Client: How does a small protein grip a site that mixes exposed nonpolar side chains, acidic groups and a cluster of arginines? The target is the ATP synthase F1 epsilon subunit from an uncultured Clostridium species.

Target sequence: MKVFNLLISTPEEMFFEGDVRSIKAKTSFGQFQMLADFEPFVASLRPCILTLVDENGTSKQYAISEGIIETKGDSVVICVNTIEAKESINLEKAEESKVRAEQRVNSKDYKIEKDRAKNALDRAKARIELSK

Starting minibinder, 92 residues: QENPEEAAEKLNEQIEKIAEKNEKKDDDDDDDDDDIDIEFNFEVEDPEAAFRILKLQFVKGKITGKAARKIMFKMLKFLLGLRQEEEKEKKQ

Here is the predicted structure of the unmutated complex.
Amino acid sequence: MKVFNLLISTPEEMFFEGDVRSIKAKTSFGQFQMLADFEPFVASLRPCILTLVDENGTSKQYAISEGIIETKGDSVVICVNTIEAKESINLEKAEESKVRAEQRVNSKDYKIEKDRAKNALDRAKARIELSK
Amino acid sequence: QENPEEAAEKLNEQIEKIAEKNEKKDDDDDDDDDDIDIEFNFEVEDPEAAFRILKLQFVKGKITGKAARKIMFKMLKFLLGLRQEEEKEKKQ
């Protein structure tokens, strides 16, 4: 099966670099799957579970913050503020973050910060879902 | 007319300036990135080139400080938005 090069970076480190068969993530336009013969593409990523299938066919999943995806030639770069594998997730902290984010989303005092509160909620939900 | 490297350096200077103003707002919730509310209202002559260079700096981790790195990420999103607006204008 054809592969493409994927680079996933945070501000602090290069988290992943390698050949993959596919990625699945969520953009502002919806969920998508990308394969090796992809068309040129750049978009904002939403907080979600990022799924990649490596060159050996092994599926790996990560909880990501909002981010950026850009394709160029036969390579893909993903930039996110945070990315965590299941083993790195502190479930208790993620549950606390979810409660805080839900309160902010439902607060009438948070109307100018509604998008930020929803992003925080979606980040927490992705971490909780992946940790299960 | 600025070259892309000069544009990226000016953006880095803006990022560091904003980060200095916002470091005392960096609360205990370092894993939440919702505590910085920044509006970018400057012009960029070549958003595609600036985005590419700033993305490379993001990947290499050249910006130090938690606030500065979060602001750099928000700047990348801002530049991405400018690129998408230019693509829409070309299709009209």

Consultant: In general, it has to cover nonpolar surface while leaving polar groups either a partner or access to water. All structures and binding changes here are computed, not measured. Each variant carries replacements in the binder and is compared with the baseline, the best design so far.

Client: Would the E39D, I71V, K77I variant bind less well than the starting design?

Consultant: No, it is predicted to bind better, and it becomes the baseline. The start has no reliable docking arrangement, so there are no old contacts to compare. Now Ile77, in binder helix 3, rests against target Gly67, while binder Asp39 and Val71 make no lasting contact. Glycine leaves room for a nonpolar neighbor, so Ile77 plausibly contributes, though its effect is not isolated.

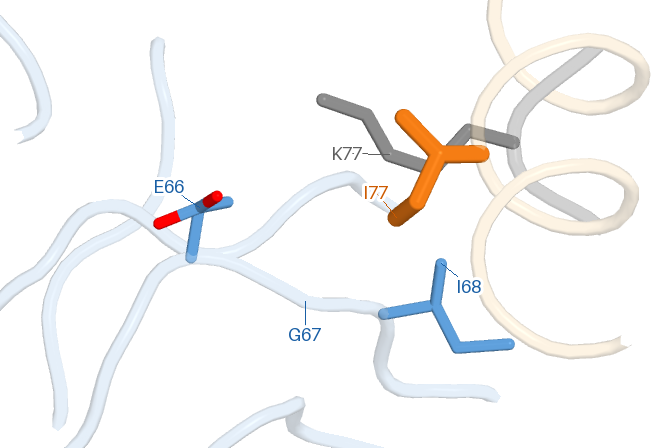
K77I beside target Glu66, Gly67 and Ile68, with the old side chain gray, the new one orange and target residues blue. Throughout, dashed lines are the polar contacts of just the one model drawn; the text counts only contacts that most of the models share.

Client: Does binding get worse or better with D31W, D32W and K55N?

Consultant: Worse, most likely, so the baseline stays. In its acidic loop, Asp31 forms a salt bridge with target Arg100, and Asp32 a backbone hydrogen bond with target Arg123. Lys55 in binder helix 2 pairs with target Glu70. The variant no longer docks convincingly, perhaps because it gives up charge pairs and adds two bulky rings.

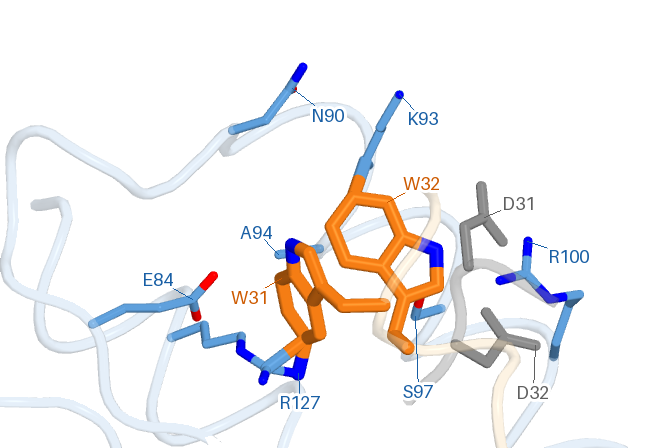
D31W and D32W with target Lys93, Ser97, Arg100 and Arg127.

Client: Rate D31A, D34G and F58M together: helps, hurts, or neutral?

Consultant: Hurts, by prediction, and the placement becomes uncertain. The binder loses Asp31, which pairs with target Arg100, and Asp34, which pairs with target Arg104 and Arg123. In helix 2, its Phe58 covers target Ser9, Thr10, Pro11 and Cys79, a patch that flexible methionine may fill less well than a flat ring.

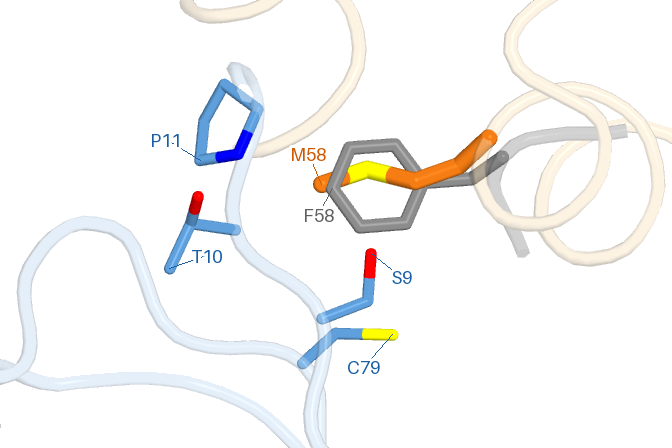
F58M with target Ser9, Thr10, Pro11 and Cys79.

Client: What happens to binding in the D34E, D35W, F58T variant?

Consultant: It likely drops sharply, leaving no dependable bound structure. Binder Glu34 keeps the negative charge, but tryptophan replaces Asp35, which has a backbone hydrogen bond to target Arg116. Small, polar threonine probably cannot cover the patch under binder Phe58, although the loop replacements may share the blame.

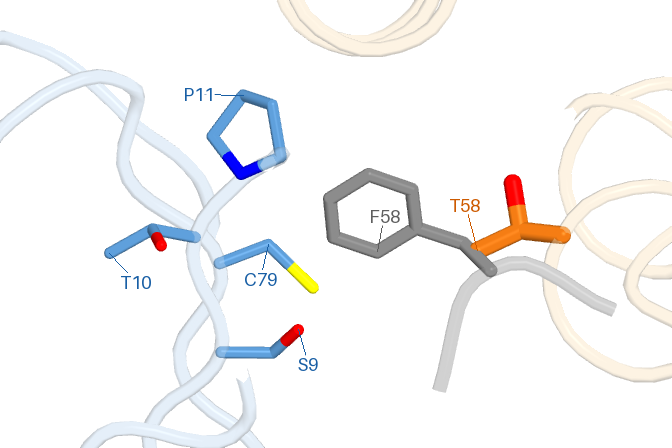
F58T with target Ser9, Thr10, Pro11 and Cys79.

Client: Would D32E, D33E and D35R hurt the binder's grip?

Consultant: No, predicted binding holds steady, and the baseline is unchanged. Binder positions 32 and 35 lose their backbone hydrogen bonds to target Arg123 and Arg116. However, Glu33 hydrogen-bonds to target Asn81, which the shorter aspartate only grazes, and binder Asp30 gains a salt bridge with target Arg127. These shifts may cancel.

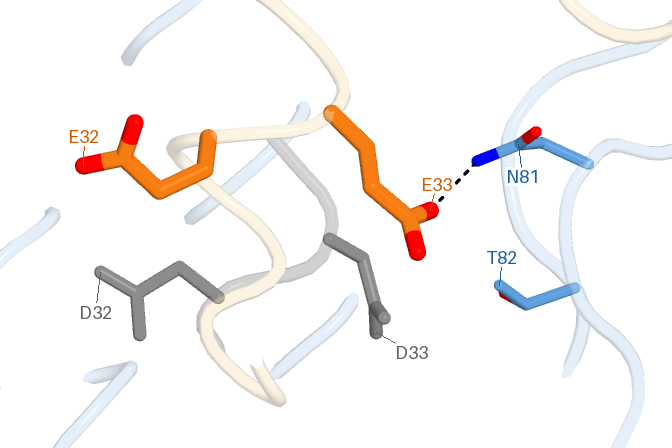
D32E and D33E near target Asn81 and Thr82, with the old binder laid onto the new pose.

Client: Would the F51L variant bind less well than the baseline?

Consultant: Yes, it is expected to bind less well. Phe51 in binder helix 2 lies against target Val42 and Ile68, and with leucine no clear docking emerges. Since this replacement comes alone and stays nonpolar, the ring's size or shape seems to matter.

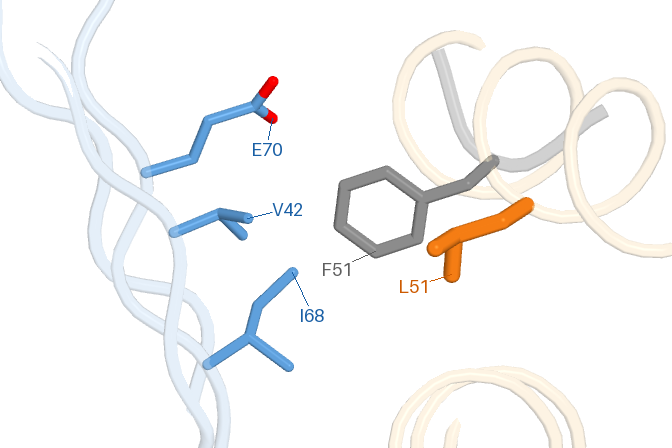
F51L with target Val42, Ile68 and Glu70.

Client: Does binding get worse or better with F73L?

Consultant: Better, most likely, and Leu73 is carried forward. This helix 3 position keeps its contacts with target Glu66, Gly67, Val80 and Asn81, dropping Cys79. Meanwhile, binder Asp31 gains hydrogen bonds to target Ser97 and Arg123, the latter involving backbone, and a salt bridge with target Arg127. The smaller side chain may let the binder settle more comfortably.

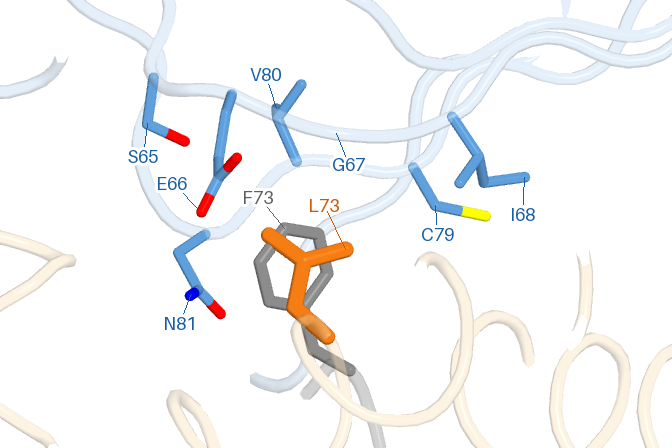
F73L with target Glu66, Gly67, Cys79, Val80 and Asn81.

Client: Rate R69N with L73Q: helps, hurts, or neutral?

Consultant: Hurts badly, in the prediction, and no trustworthy placement remains. Arg69 in binder helix 3 leans on target Pro11 and pairs with target Glu12, while asparagine has neither its reach nor its charge. Glutamine puts an amide where Leu73 nestles against the target, which may be costly without hydrogen-bond partners.

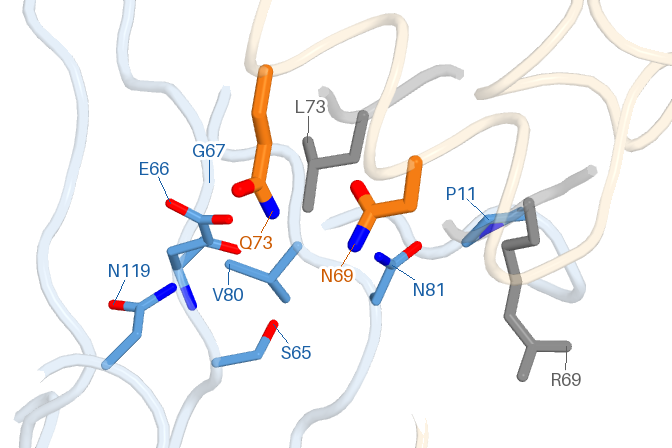
R69N and L73Q near target Pro11, Gly67, Val80 and Asn81, with the variant laid onto the earlier design's pose.

Client: What happens to binding with K70R, R83I and Q84E?

Consultant: It likely goes up, and all three helix 3 replacements join the baseline. Lys70 only brushes target Asn81, whereas Arg70 lies against target Pro11. Ile83 gives up the arginine's salt bridge with target Glu70, position 84 stays marginal near target Phe29, and binder Asp31 loses its backbone bond to target Arg123. The new packing may help, but the contacts do not fully explain the gain.

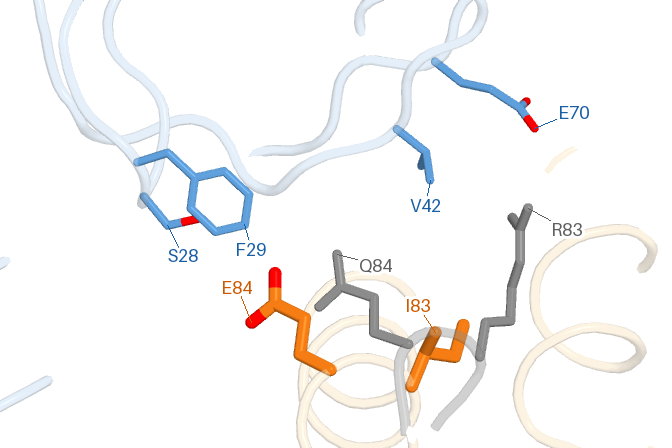
R83I and Q84E with target Ser28, Phe29, Val42 and Glu70.

Client: Would D34I and K66Y weaken the grip?

Consultant: No, modelled binding is about the same, so neither is kept. Ile34 forfeits the loop aspartate's salt bridge with target Arg123. In helix 3, Tyr66 loses the lysine's charge pairing with target Glu12 but touches both that residue and target Pro11. Broader packing may offset the missing charges.

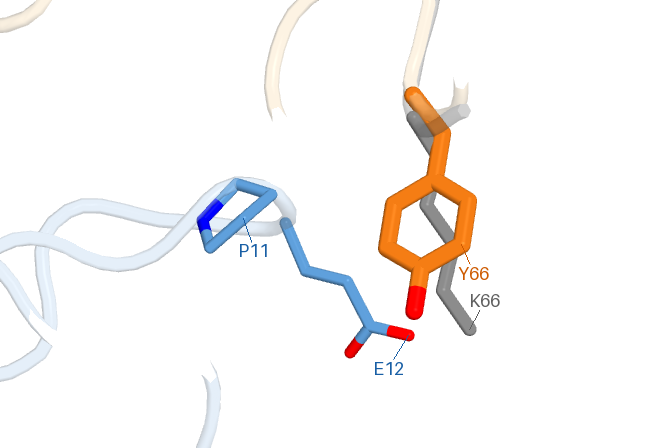
K66Y with target Pro11 and Glu12.

Client: Would the N3S, E20K, D34E variant bind less well?

Consultant: No, about as well by prediction, and the baseline stands. Binder positions 3, in a loop, and 20, in helix 1, have no stable target contact before or after. Glu34 trades the salt bridge with target Arg123 for a glancing touch on target Arg104, again suggesting that this bridge is dispensable.

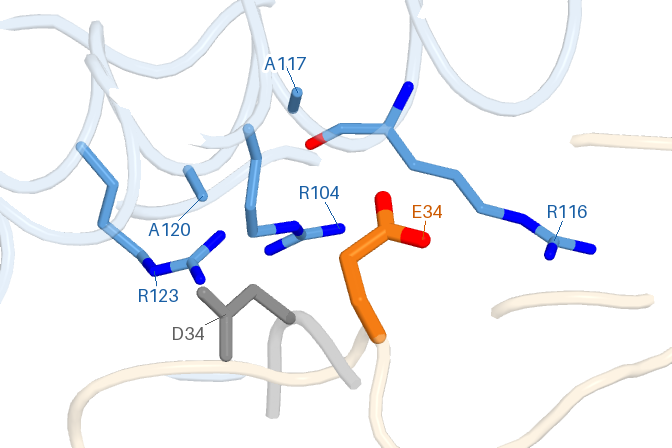
D34E with target Arg104, Arg116 and Arg123.

Client: Is binding worse or better with R70L, L73M and I77Q?

Consultant: Worse, most likely. Leu70 loses the arginine's contact with target Pro11, while Met73 covers much the same surface as leucine. Gln77 swaps packing against target Glu66 and Gly67 for a hydrogen bond to that glycine's backbone. Lost packing may outweigh the new bond, though neighboring contacts also rearrange.

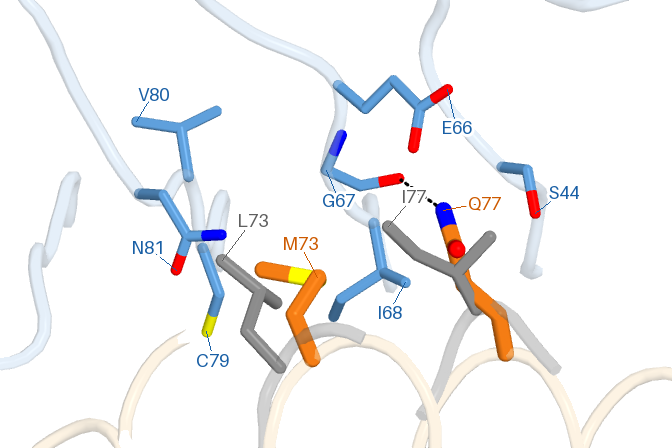
L73M and I77Q with target Glu66, Gly67, Cys79, Val80 and Asn81.

Client: Rate D33K, F51G and L76D: helps, hurts, or neutral?

Consultant: Hurts, as modelled. Gly51 has no side chain to cover target Val42 and Ile68, consistent with F51L. In helix 3, Asp76 contacts target Ile68 more than leucine does, but that sets a charge against nonpolar surface. Binder position 33 stays peripheral, and gains elsewhere, including a salt bridge from binder Asp35 to target Arg116, apparently fail to compensate.

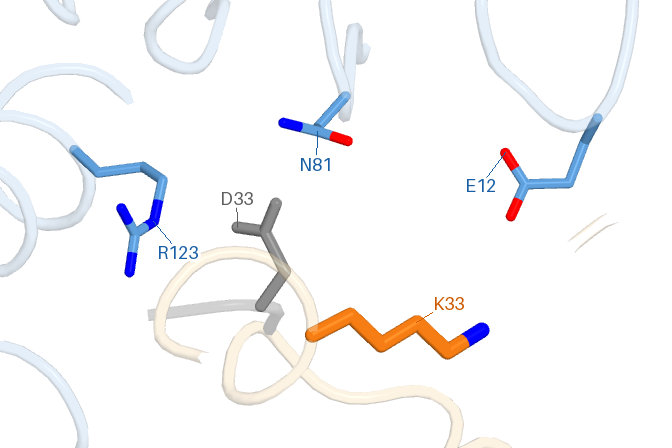
D33K with target Glu12, Asn81 and Arg123.

Client: What happens to binding with I36L, I63F and A67M?

Consultant: It likely goes up, making this the baseline. Binder loop position 36 skims target Arg116 either way, and positions 63 and 67 make no persistent contact. Binder Asp31 gains a salt bridge with target Arg123, while binder Arg52 comes close to the similarly charged target Lys72. The replaced residues' own contacts offer no explanation.

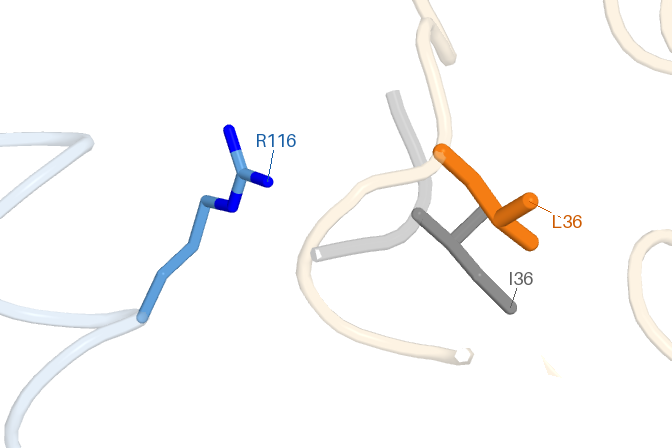
I36L with target Arg116.

Client: Would G81D hurt the grip?

Consultant: No, binding is expected to hold steady, and the glycine stays. This helix 3 position does not steadily engage the target with either residue. The salt bridge between binder Asp31 and target Arg123 disappears at no evident cost.

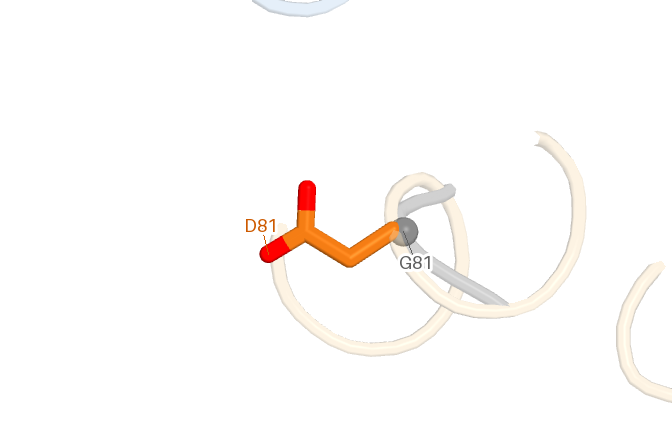
G81D, with no target residue close enough to be drawn.

Client: Would R52Q with K55I bind less well than the baseline?

Consultant: No, it is predicted to bind better, and both helix 2 replacements are kept. Gln52 removes a positive charge beside target Lys72 and hydrogen-bonds to target Glu70 and Lys72, as an amide can both donate and accept. Ile55 exchanges the lysine's salt bridge with target Glu70 and contact with target Val77 for packing against target Ile68 and Glu70. Together these seem to outweigh lost loop bonds to target Arg123 and Asn81.

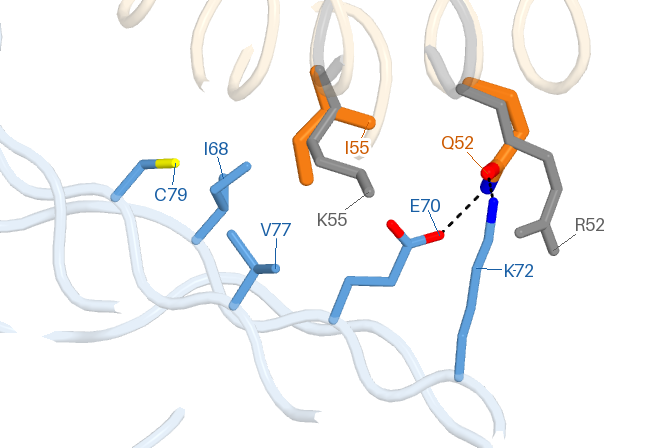
R52Q and K55I with target Ile68, Glu70, Lys72 and Val77.

Client: Which design is best overall?

Consultant: That last variant, whose predicted binding is far better than the start's. It carries I36L, E39D, R52Q, K55I, I63F, A67M, K70R, I71V, F73L, K77I, R83I and Q84E.

Final sequence: QENPEEAAEKLNEQIEKIAEKNEKKDDDDDDDDDDLDIDFNFEVEDPEAAFQILILQFVKGKFTGKMARRVMLKMLIFLLGLIEEEEKEKKQ

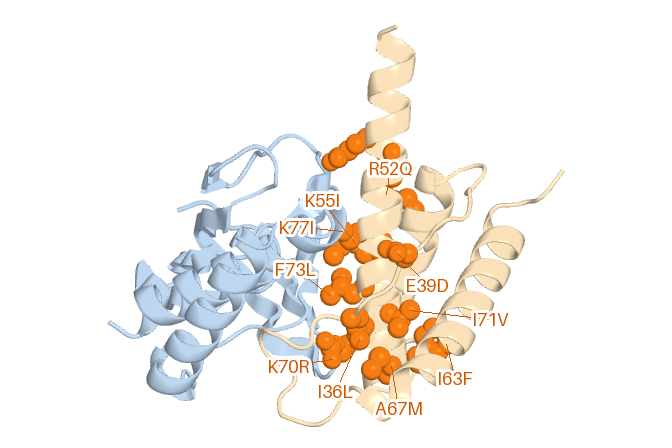
The final complex, target pale blue and binder pale orange, with side chains that differ from the start as orange spheres.

Client: What does this target want from a binder?

Consultant: The predictions favor a nonpolar face on binder helices 2 and 3. It has aromatic rings at Phe51, over target Val42 and Ile68, and at Phe58, over target Ser9 to Pro11 and Cys79. The binder's aliphatic Ile55, Val59, Leu73, Leu76, Ile77 and Leu80 complete it. Only the preferences for Phe51 over leucine and Leu73 over phenylalanine rest on single replacements.

Around that face, the favored design matches polar partners: binder Gln52 with target Glu70 and Lys72, binder Lys66 with target Glu12, and binder Lys74 with target Glu66. Binder Arg69 and Arg70 lie against target Pro11. The acidic loop meets the target's arginines, with binder Asp31 at target Arg123 and binder Asp37 at target Arg116, though several individual loop bonds appear expendable.

The predictions argue against shrinking the two rings and, less directly, against putting polar groups at binder positions 73, 76 or 77, stripping several loop acids at once, or placing a positive charge beside target Lys72.